The target is a flavin reductase like domain-containing protein.

Target sequence: MTGTETISSAAFRFACGRFATGVTVVTAQDGTGQRWGLTVNSFSSVSLDPPLVLFSIDLGANSYAAITTADQFAINVLSAEQQPISDRFSFVKDEDRFKGIPLIAGEVGEPPLLEGCLCTIICDRENTVPGGDHTIMIGRVRRIVVTEDKAAQPLLYYAGCYAGLKV

Starting minibinder: MTKAERLVEALRREGVAAAVLEDGYLAVAPSSNSLFGPPPFNEDKIVYIEIEEDEEDPMGLIRAAFGIEDVETPEELAAALEEQ

Predicted starting complex, target first:
């Protein structure tokens, strides 16, 4: 015994699931021009000055190498209408996840930016930090695109399920 | 909602990563590496099951794909999937 009781994955996921979050898709482009994207809900703000954000990415994700080594990545904060986008960037493996996905125009060198989001936060990769079976990615924010749709609602995640705001 | 969509919601409540995909597949991961979110980051563990939109027995298809017997509820199926 290491001095503490082993925490089961199920118990830990259940406990973490008590904390409701938004949902994001992190996007990047690799050196061959291939586009990569992965749904995560581990996004957090970090700092105002400099403007920093973070998310964590599983070492076993197929996009791990592409996202962790790209010079830039984008954090696409999903709207309530984008549950299918969230599922696509989580579960689709053997085809281009971007097939049929509308993108907004980016500046030269920027990663893919998803259309229809509440906002998109474009980052330079600032640092990476080991976190057990995940890597913590820290981004320095370069540019922000915010929806002009004042009625837009967030896609939420709680207790293993998608949810929405009630107000 | 279809029967497959209802089953996916029930499995998700039990902590199973699952989705009904637009291309006519039911995706299920028997254990999830995702710490905080809607799905496994290790896509190699996802099993894809072809389904029709009006599939009448999505639970039976999942049982067959994983070799699981003697479960009748989503809760029992989720527990059996955890053992995979």
């Amino acid at each position: 015994m290491t001095g503490t009781e082993t925490i089961s994955s199920a118990a830990f996921r259940f406990a973490c699931g008590r904390f409701a979050t938004g949902v994001t898709v992190v996007t990047a482009q690799d050196g061959t021009g291939q586009r990569w994207g992965l749904t995560v809900n581990s996004f957090s703000s970090v700092s105002l000055d400099p403007p920093l954000v973070l998310f964590s990415i599983d070492l076993g994700a197929n996009s791990y190498a592409a996202i962790t080594t790209a010079d830039q990545f984008a954090i696409n904060v999903l709207s309530a209408e984008q549950q299918p986008i969230s599922d696509r960037f989580s579960f689709v493996k053997d085809e281009d996840r971007f097939k049929g996905i509308p993108l907004i125009a980016g500046e030269v060198g920027e990663p893919p930016l998803l259309e229809g989001c509440l906002c998109t936060i474009i980052c330079d990769r600032e640092n990476t930090v080991p976190g057990g079976d995940h890597t913590i990615m820290i981004g320095r924010v370069r540019r922000i695109v915010v929806t002009e749709d004042k009625a837009a609602q967030p896609l939420l995640y709680y207790a293993g399920c998608y949810a929405g705001l009630k107000v | 909602m279809t029967k497959a969509e209802r089953l996916v919601e029930a499995l998700r409540r039990e902590g199973v990563a699952a989705a009904v995909l637009e291309d006519g597949y039911l995706a299920v991961a028997p254990s999830s590496n995702s710490l905080f979110g809607p799905p496994p980051f290790n896509e190699d563990k996802i099993v894809y099951i072809e389904i029709e939109e009006d599939e009448e027995d999505p639970m039976g298809l999942i049982r067959a794909a994983f070799g699981i017997e003697d479960v009748e509820t989503p809760e029992e199926l989720a527990a059996a999937l955890e053992e995979q």

All structures and effects here are computed, not measured, and come from comparing predicted interfaces.

Round 1 tests p.Leu21Lys/p.Tyr48Gln, which is computed to be unfavorable. In binder strand 3, Tyr48 hydrogen-bonds to the target backbone at Phe91 and Lys93, whereas glutamine bonds to target Asp94. In strand 1, Lys21 rests against target Val92, which leucine only grazes. Losing the tyrosine's bonds may matter, but the two changes cannot be separated. The starting design remains the incumbent.

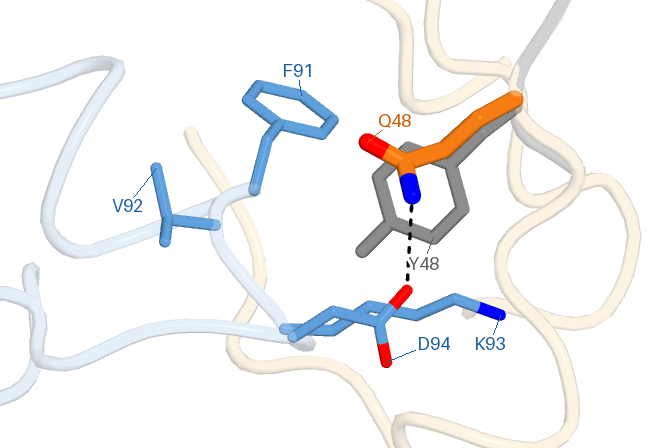
The p.Tyr48Gln change beside target Phe91, Lys93 and Asp94, with the old side chain gray, the new one orange and target residues blue. Only one of the repeated predictions is pictured each time, with dashes for its possible hydrogen bonds; the discussion ignores those that don't recur across predictions.

Round 2 tests p.Pro39Ala, which is predicted to stabilize the complex greatly. This binder loop proline lies against target Ser90 and Phe91, and alanine keeps only the Ser90 contact. Elsewhere, binder Leu35 reaches target Cys16, and one pairing of like charges gives way to another. Removing the proline ring may let the loop settle more comfortably. The variant becomes the incumbent.

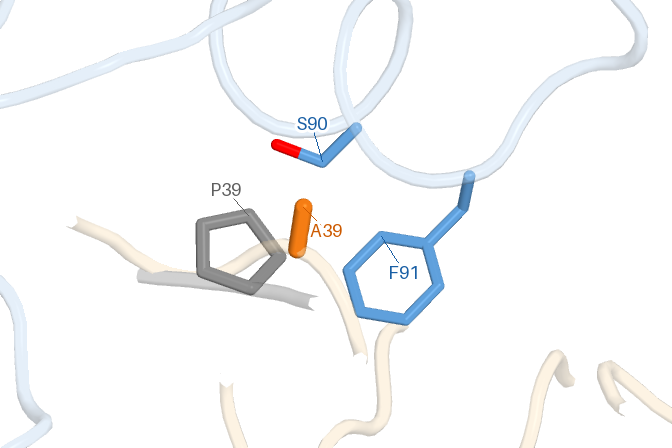
The p.Pro39Ala change beside target Ser90 and Phe91.

In round 3, p.Gly37Ala/p.Ala39Ser makes the design far less likely to bind, by the model. The backbone of binder Gly37 hydrogen-bonds to target Asn41 and Tyr157, and alanine loses these bonds. Binder Ser39, meanwhile, only brushes target Ser90. Glycine may permit a loop shape that alanine resists, although either change could be responsible.

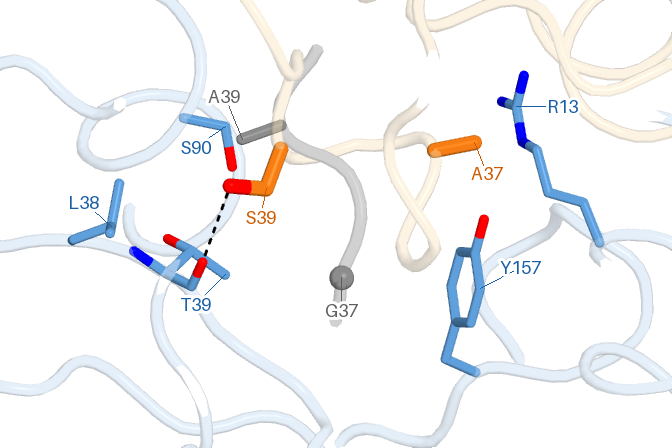
The p.Gly37Ala/p.Ala39Ser changes near target Thr39, Ser90 and Tyr157, with the old binder laid onto the new pose.

Round 4 brings p.Ala19Leu, and a much weaker binder is expected. Either side chain at this strand 1 position touches target Asp87 and Phe91. With leucine, however, binder Arg12 loses its salt bridge to Asp87 and its contact with target Tyr162, and binder Leu21 leaves Phe91. The extra bulk probably holds these neighbors away from the target, and Ala19 is retained.

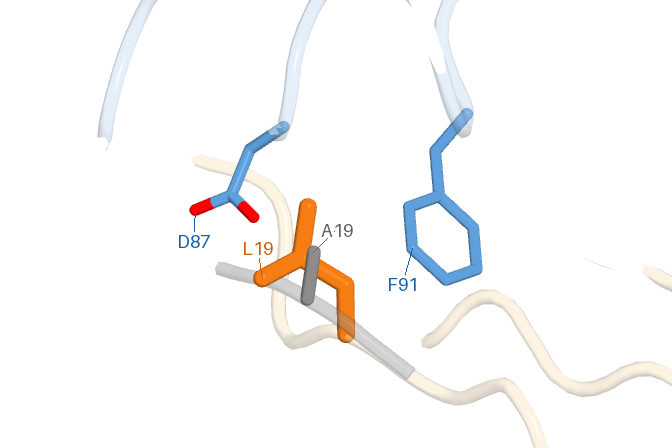
The p.Ala19Leu change beside target Asp87 and Phe91.

In round 5, p.Leu35Pro leaves the predicted stability essentially unchanged. Leucine in this binder loop contacts target Phe12 and Cys16. Proline keeps only Phe12, while the backbone of binder Ser34 gains a hydrogen bond to target Arg13. The loss and gain may cancel, and the incumbent stands.

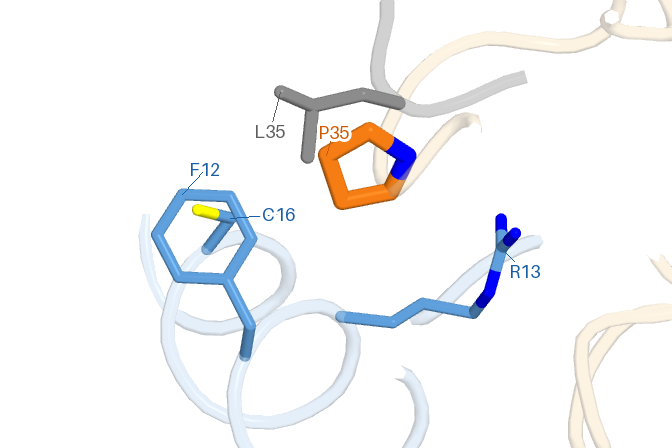
The p.Leu35Pro change beside target Phe12, Arg13 and Cys16.

Round 6 introduces p.Ala18Phe, computed to be strongly unfavorable. Ala18, in binder strand 1, makes only glancing contact with target Phe91. The variant cannot be placed reliably on the target, so contacts offer no explanation, though there may be no room for a ring.

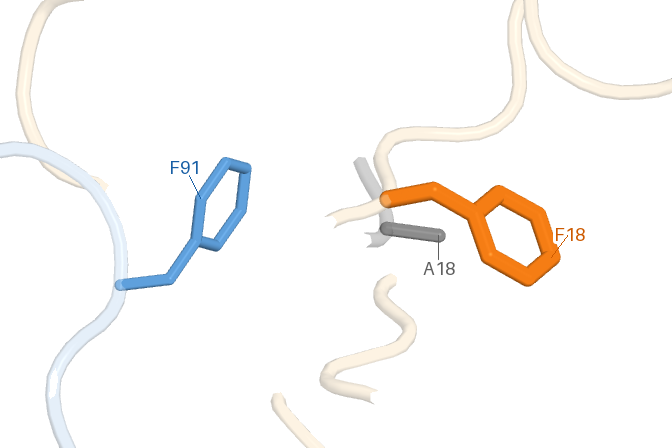
The p.Ala18Phe change beside target Phe91.

In round 7, p.Arg12Gln/p.Pro38Asp is predicted to destabilize the complex severely. In the incumbent, Arg12 of helix 1 forms a salt bridge with target Asp87, and loop residue Pro38 nestles against target Thr39, Tyr157 and Tyr162. No dependable arrangement emerges for the variant. Removing a paired charge could be costly, as could placing an acid beside aromatic rings.

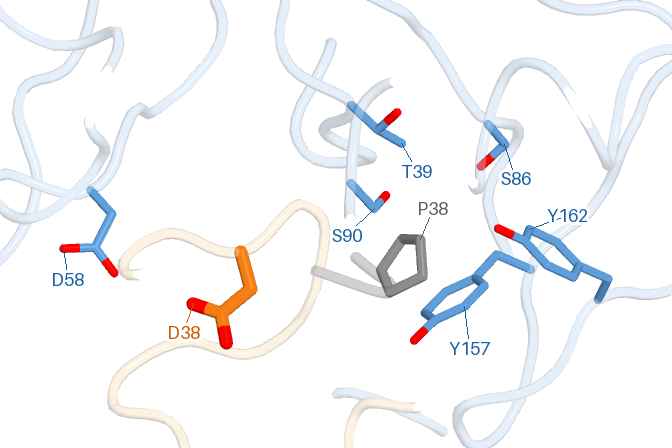
The p.Pro38Asp change near target Thr39, Tyr157 and Tyr162, with the variant laid onto the earlier design's pose.

Round 8 tests p.Ala18Trp, which is expected to give a far weaker binder. Where binder Ala18 skims target Phe91, tryptophan leaves the whole pose uncertain, as phenylalanine does. This suggests that the strand cannot accommodate a large aromatic group here.

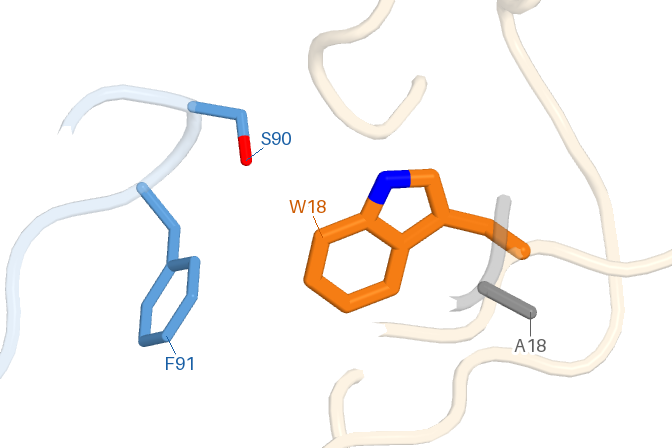
The p.Ala18Trp change beside target Ser90 and Phe91.

In round 9, p.Leu35Pro/p.Phe41Val makes the design more likely to bind, by the model. Binder Pro35 keeps leucine's contacts with target Phe12 and Cys16 and adds Arg13. Position 41, in the same binder loop, hardly meets the target with either side chain. New hydrogen bonds join the binder's Ser34 backbone to target Arg13, and binder Glu43 to the target's Asn62 backbone. Since Pro35 alone is neutral in round 5, the gain appears to need Val41, either by itself or with the proline, perhaps through reshaping of the loop. Both changes pass into the new incumbent.

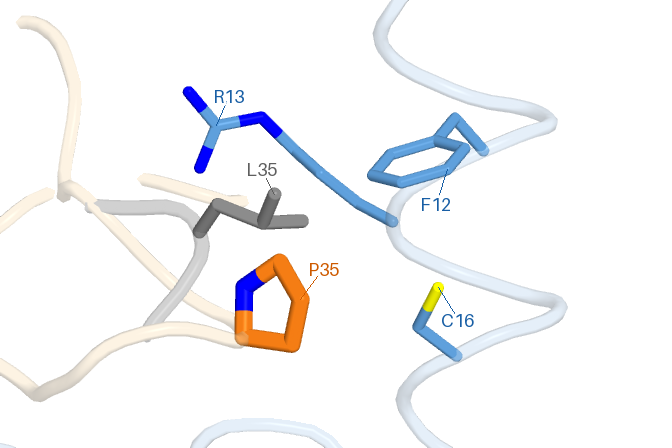
The p.Leu35Pro change with target Phe12, Arg13 and Cys16.

Round 10 applies p.Leu21Arg/p.Glu43Val, computed to be highly unfavorable. Binder Leu21 lies against target Phe91, while arginine bonds to that residue's backbone but brings positive charge near target Arg88. In the binder loop, Val43 cannot reproduce glutamate's hydrogen bonds to target Asn62 or its salt bridge with target Arg97. Repulsion and lost polar contacts may both contribute.

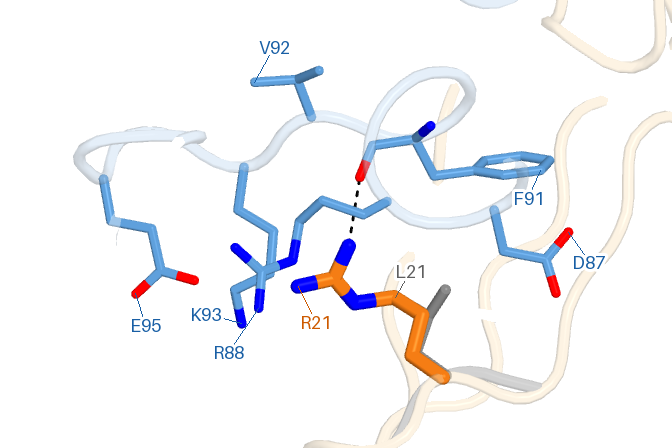
The p.Leu21Arg change among target Arg88, Phe91 and Lys93.

With p.Arg12Tyr/p.Glu43Trp in round 11, the complex is predicted to be greatly destabilized. Binder Tyr12 touches target Gly160 but gives up the bridge to Asp87. Binder Trp43 lies along target Asn62, Lys93 and Arg97, with no charge to offer the arginine. The new packing apparently fails to replace the salt bridges, although neither change is isolated.

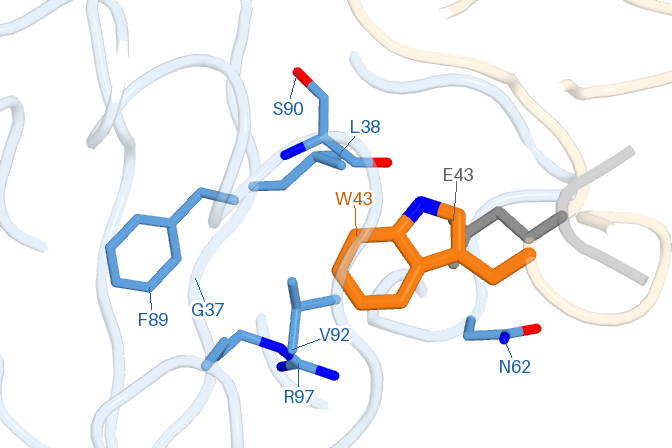
The p.Glu43Trp change among target Asn62, Ser90 and Arg97.

Round 12 tests p.Ser32Gly/p.Phe36Tyr, and a weaker binder is expected. Gly32 in the binder loop loses serine's backbone hydrogen bond to target Arg13. Binder Tyr36 still bonds through its backbone to target Asn41, but lacks phenylalanine's contacts with target Phe12 and His134. Added flexibility or a poorly accommodated hydroxyl could account for the result.

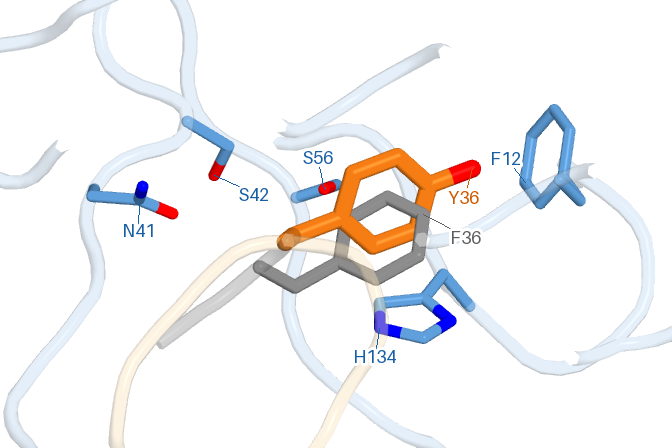
The p.Phe36Tyr change beside target Phe12, Asn41 and His134.

In round 13, p.Glu43Leu is computed to be very unfavorable. Leucine rests against target Asn62 and Lys93, but loses glutamate's hydrogen bonds to Asn62 and its bridge to target Arg97. A new salt bridge from binder Asp44 to Lys93 does not compensate. This single change suggests that the site needs glutamate's charge and hydrogen bonding, consistent with the valine and tryptophan variants.

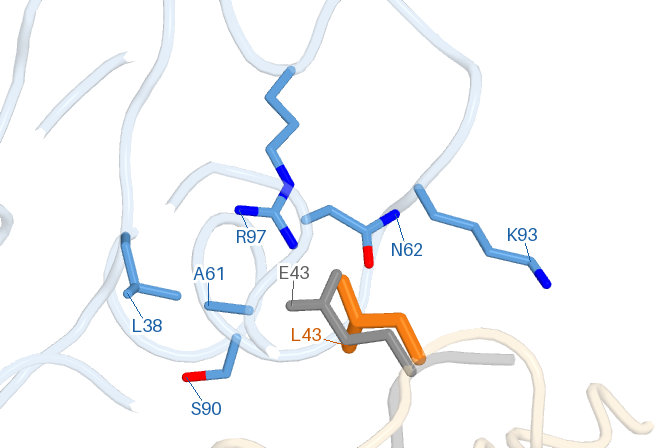
The p.Glu43Leu change among target Asn62, Lys93 and Arg97.

Round 14 introduces p.Arg12Leu/p.Pro38Tyr, leaving the design much less likely to bind, by the model. Binder Leu12 cannot pair with target Asp87, and binder Tyr38 meets target Phe12 instead of Thr39 and Tyr157. The binder moves on the surface, and its Phe36 loses target Asn41 and His134. Either change might cause the displacement.

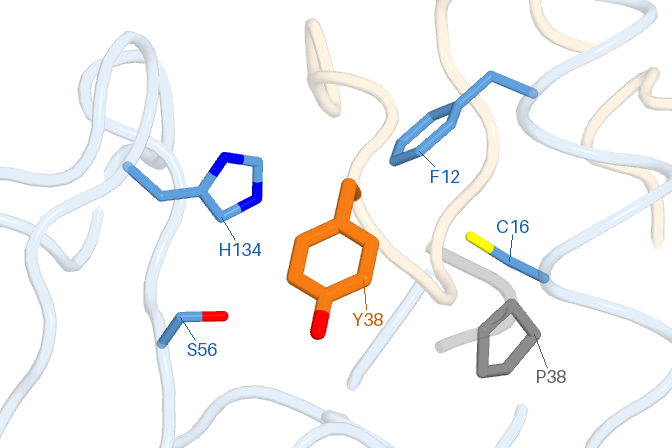
The p.Pro38Tyr change near target Phe12, Cys16 and His134, with the old binder laid onto the new pose.

In round 15, p.Glu22Leu is predicted to destabilize the complex. Glutamate in this binder loop touches target Pro84 and forms a salt bridge with target Arg88. Leucine preserves only the Pro84 contact, which points to the charge as the useful feature, although binder Ser34 and Phe36 also lose backbone hydrogen bonds.

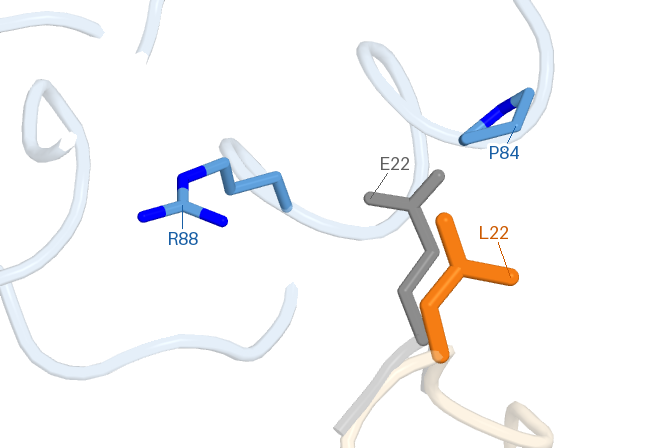
The p.Glu22Leu change beside target Pro84 and Arg88.

Round 16 applies p.Ala39Pro/p.Ile46Val, expected to yield a much weaker binder. The restored proline scarcely reaches target Ser90, against which alanine sits, while binder Val46 keeps isoleucine's contact with target Phe91. Binder Asn33 also loses its hydrogen bond to target Asp58. Round 2 makes proline a plausible cause, but a cost from valine cannot be excluded.

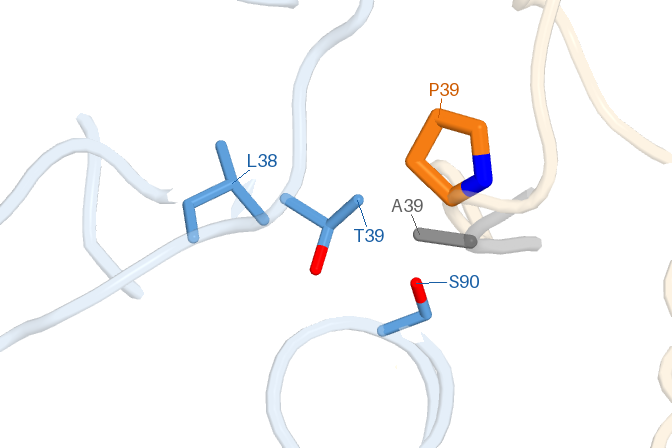
The p.Ala39Pro change beside target Leu38, Thr39 and Ser90.

Round 17 tests p.Ala18Trp on the current incumbent, where it is computed to be strongly unfavorable. Binder Ala18 still lies at the fringe of target Phe91, and tryptophan again leaves no trustworthy pose to interpret. The loop changes of round 9 do not appear to make this strand position more tolerant.

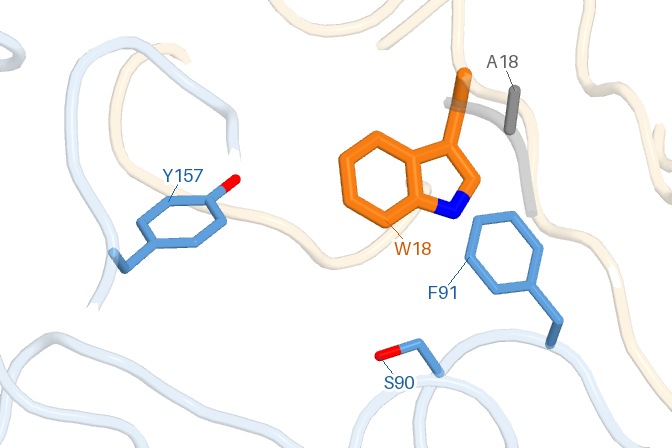
The p.Ala18Trp change near target Ser90, Phe91 and Tyr157, with the variant laid onto the earlier design's pose.

The best design overall is the incumbent from round 9, carrying p.Leu35Pro/p.Pro39Ala/p.Phe41Val. Its interface is predicted with confidence, and it is expected to be a far stronger binder than the starting design.

Final sequence: MTKAERLVEALRREGVAAAVLEDGYLAVAPSSNSPFGPAPVNEDKIVYIEIEEDEEDPMGLIRAAFGIEDVETPEELAAALEEQ

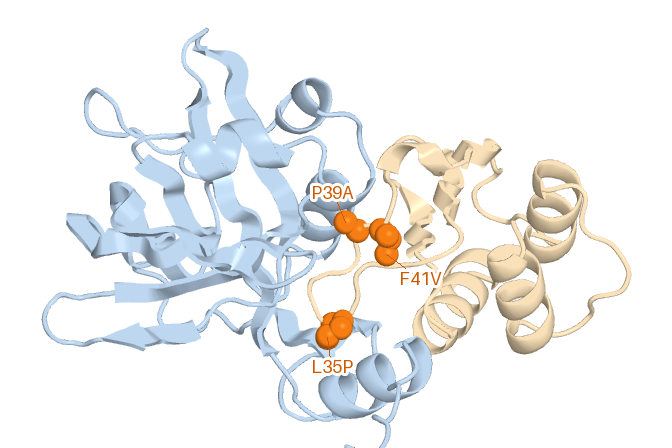
The whole final complex, with the target pale blue, the binder pale orange and the side chains that differ from the start as orange spheres.

The predictions favor a binder that surrounds target Phe91 with nonpolar side chains, here Ala17, Ala19, Leu21, Ala27, Pro40 and Ile46, while binder Tyr48 hydrogen-bonds to its backbone. They also favor complementary charges: binder Arg12 for target Asp87, binder Glu22 for target Arg88, and binder Glu43 for target Arg97, with hydrogen bonds to Asn62. Single changes support both glutamates, whereas the evidence for Arg12, Leu21 and Tyr48 comes only from paired changes.

In the binder's long loop, the model prefers alanine at 39 against target Ser90, and Pro35 together with Val41. Paired changes also suggest keeping binder Ser32 and Gly37, Phe36 against target Phe12 and His134, and Pro38 against target Thr39 and Tyr157. The binder features to avoid, by these predictions, are large aromatic rings at 18, added bulk at 19, proline at 39, and hydrophobic replacements for the residues that form salt bridges.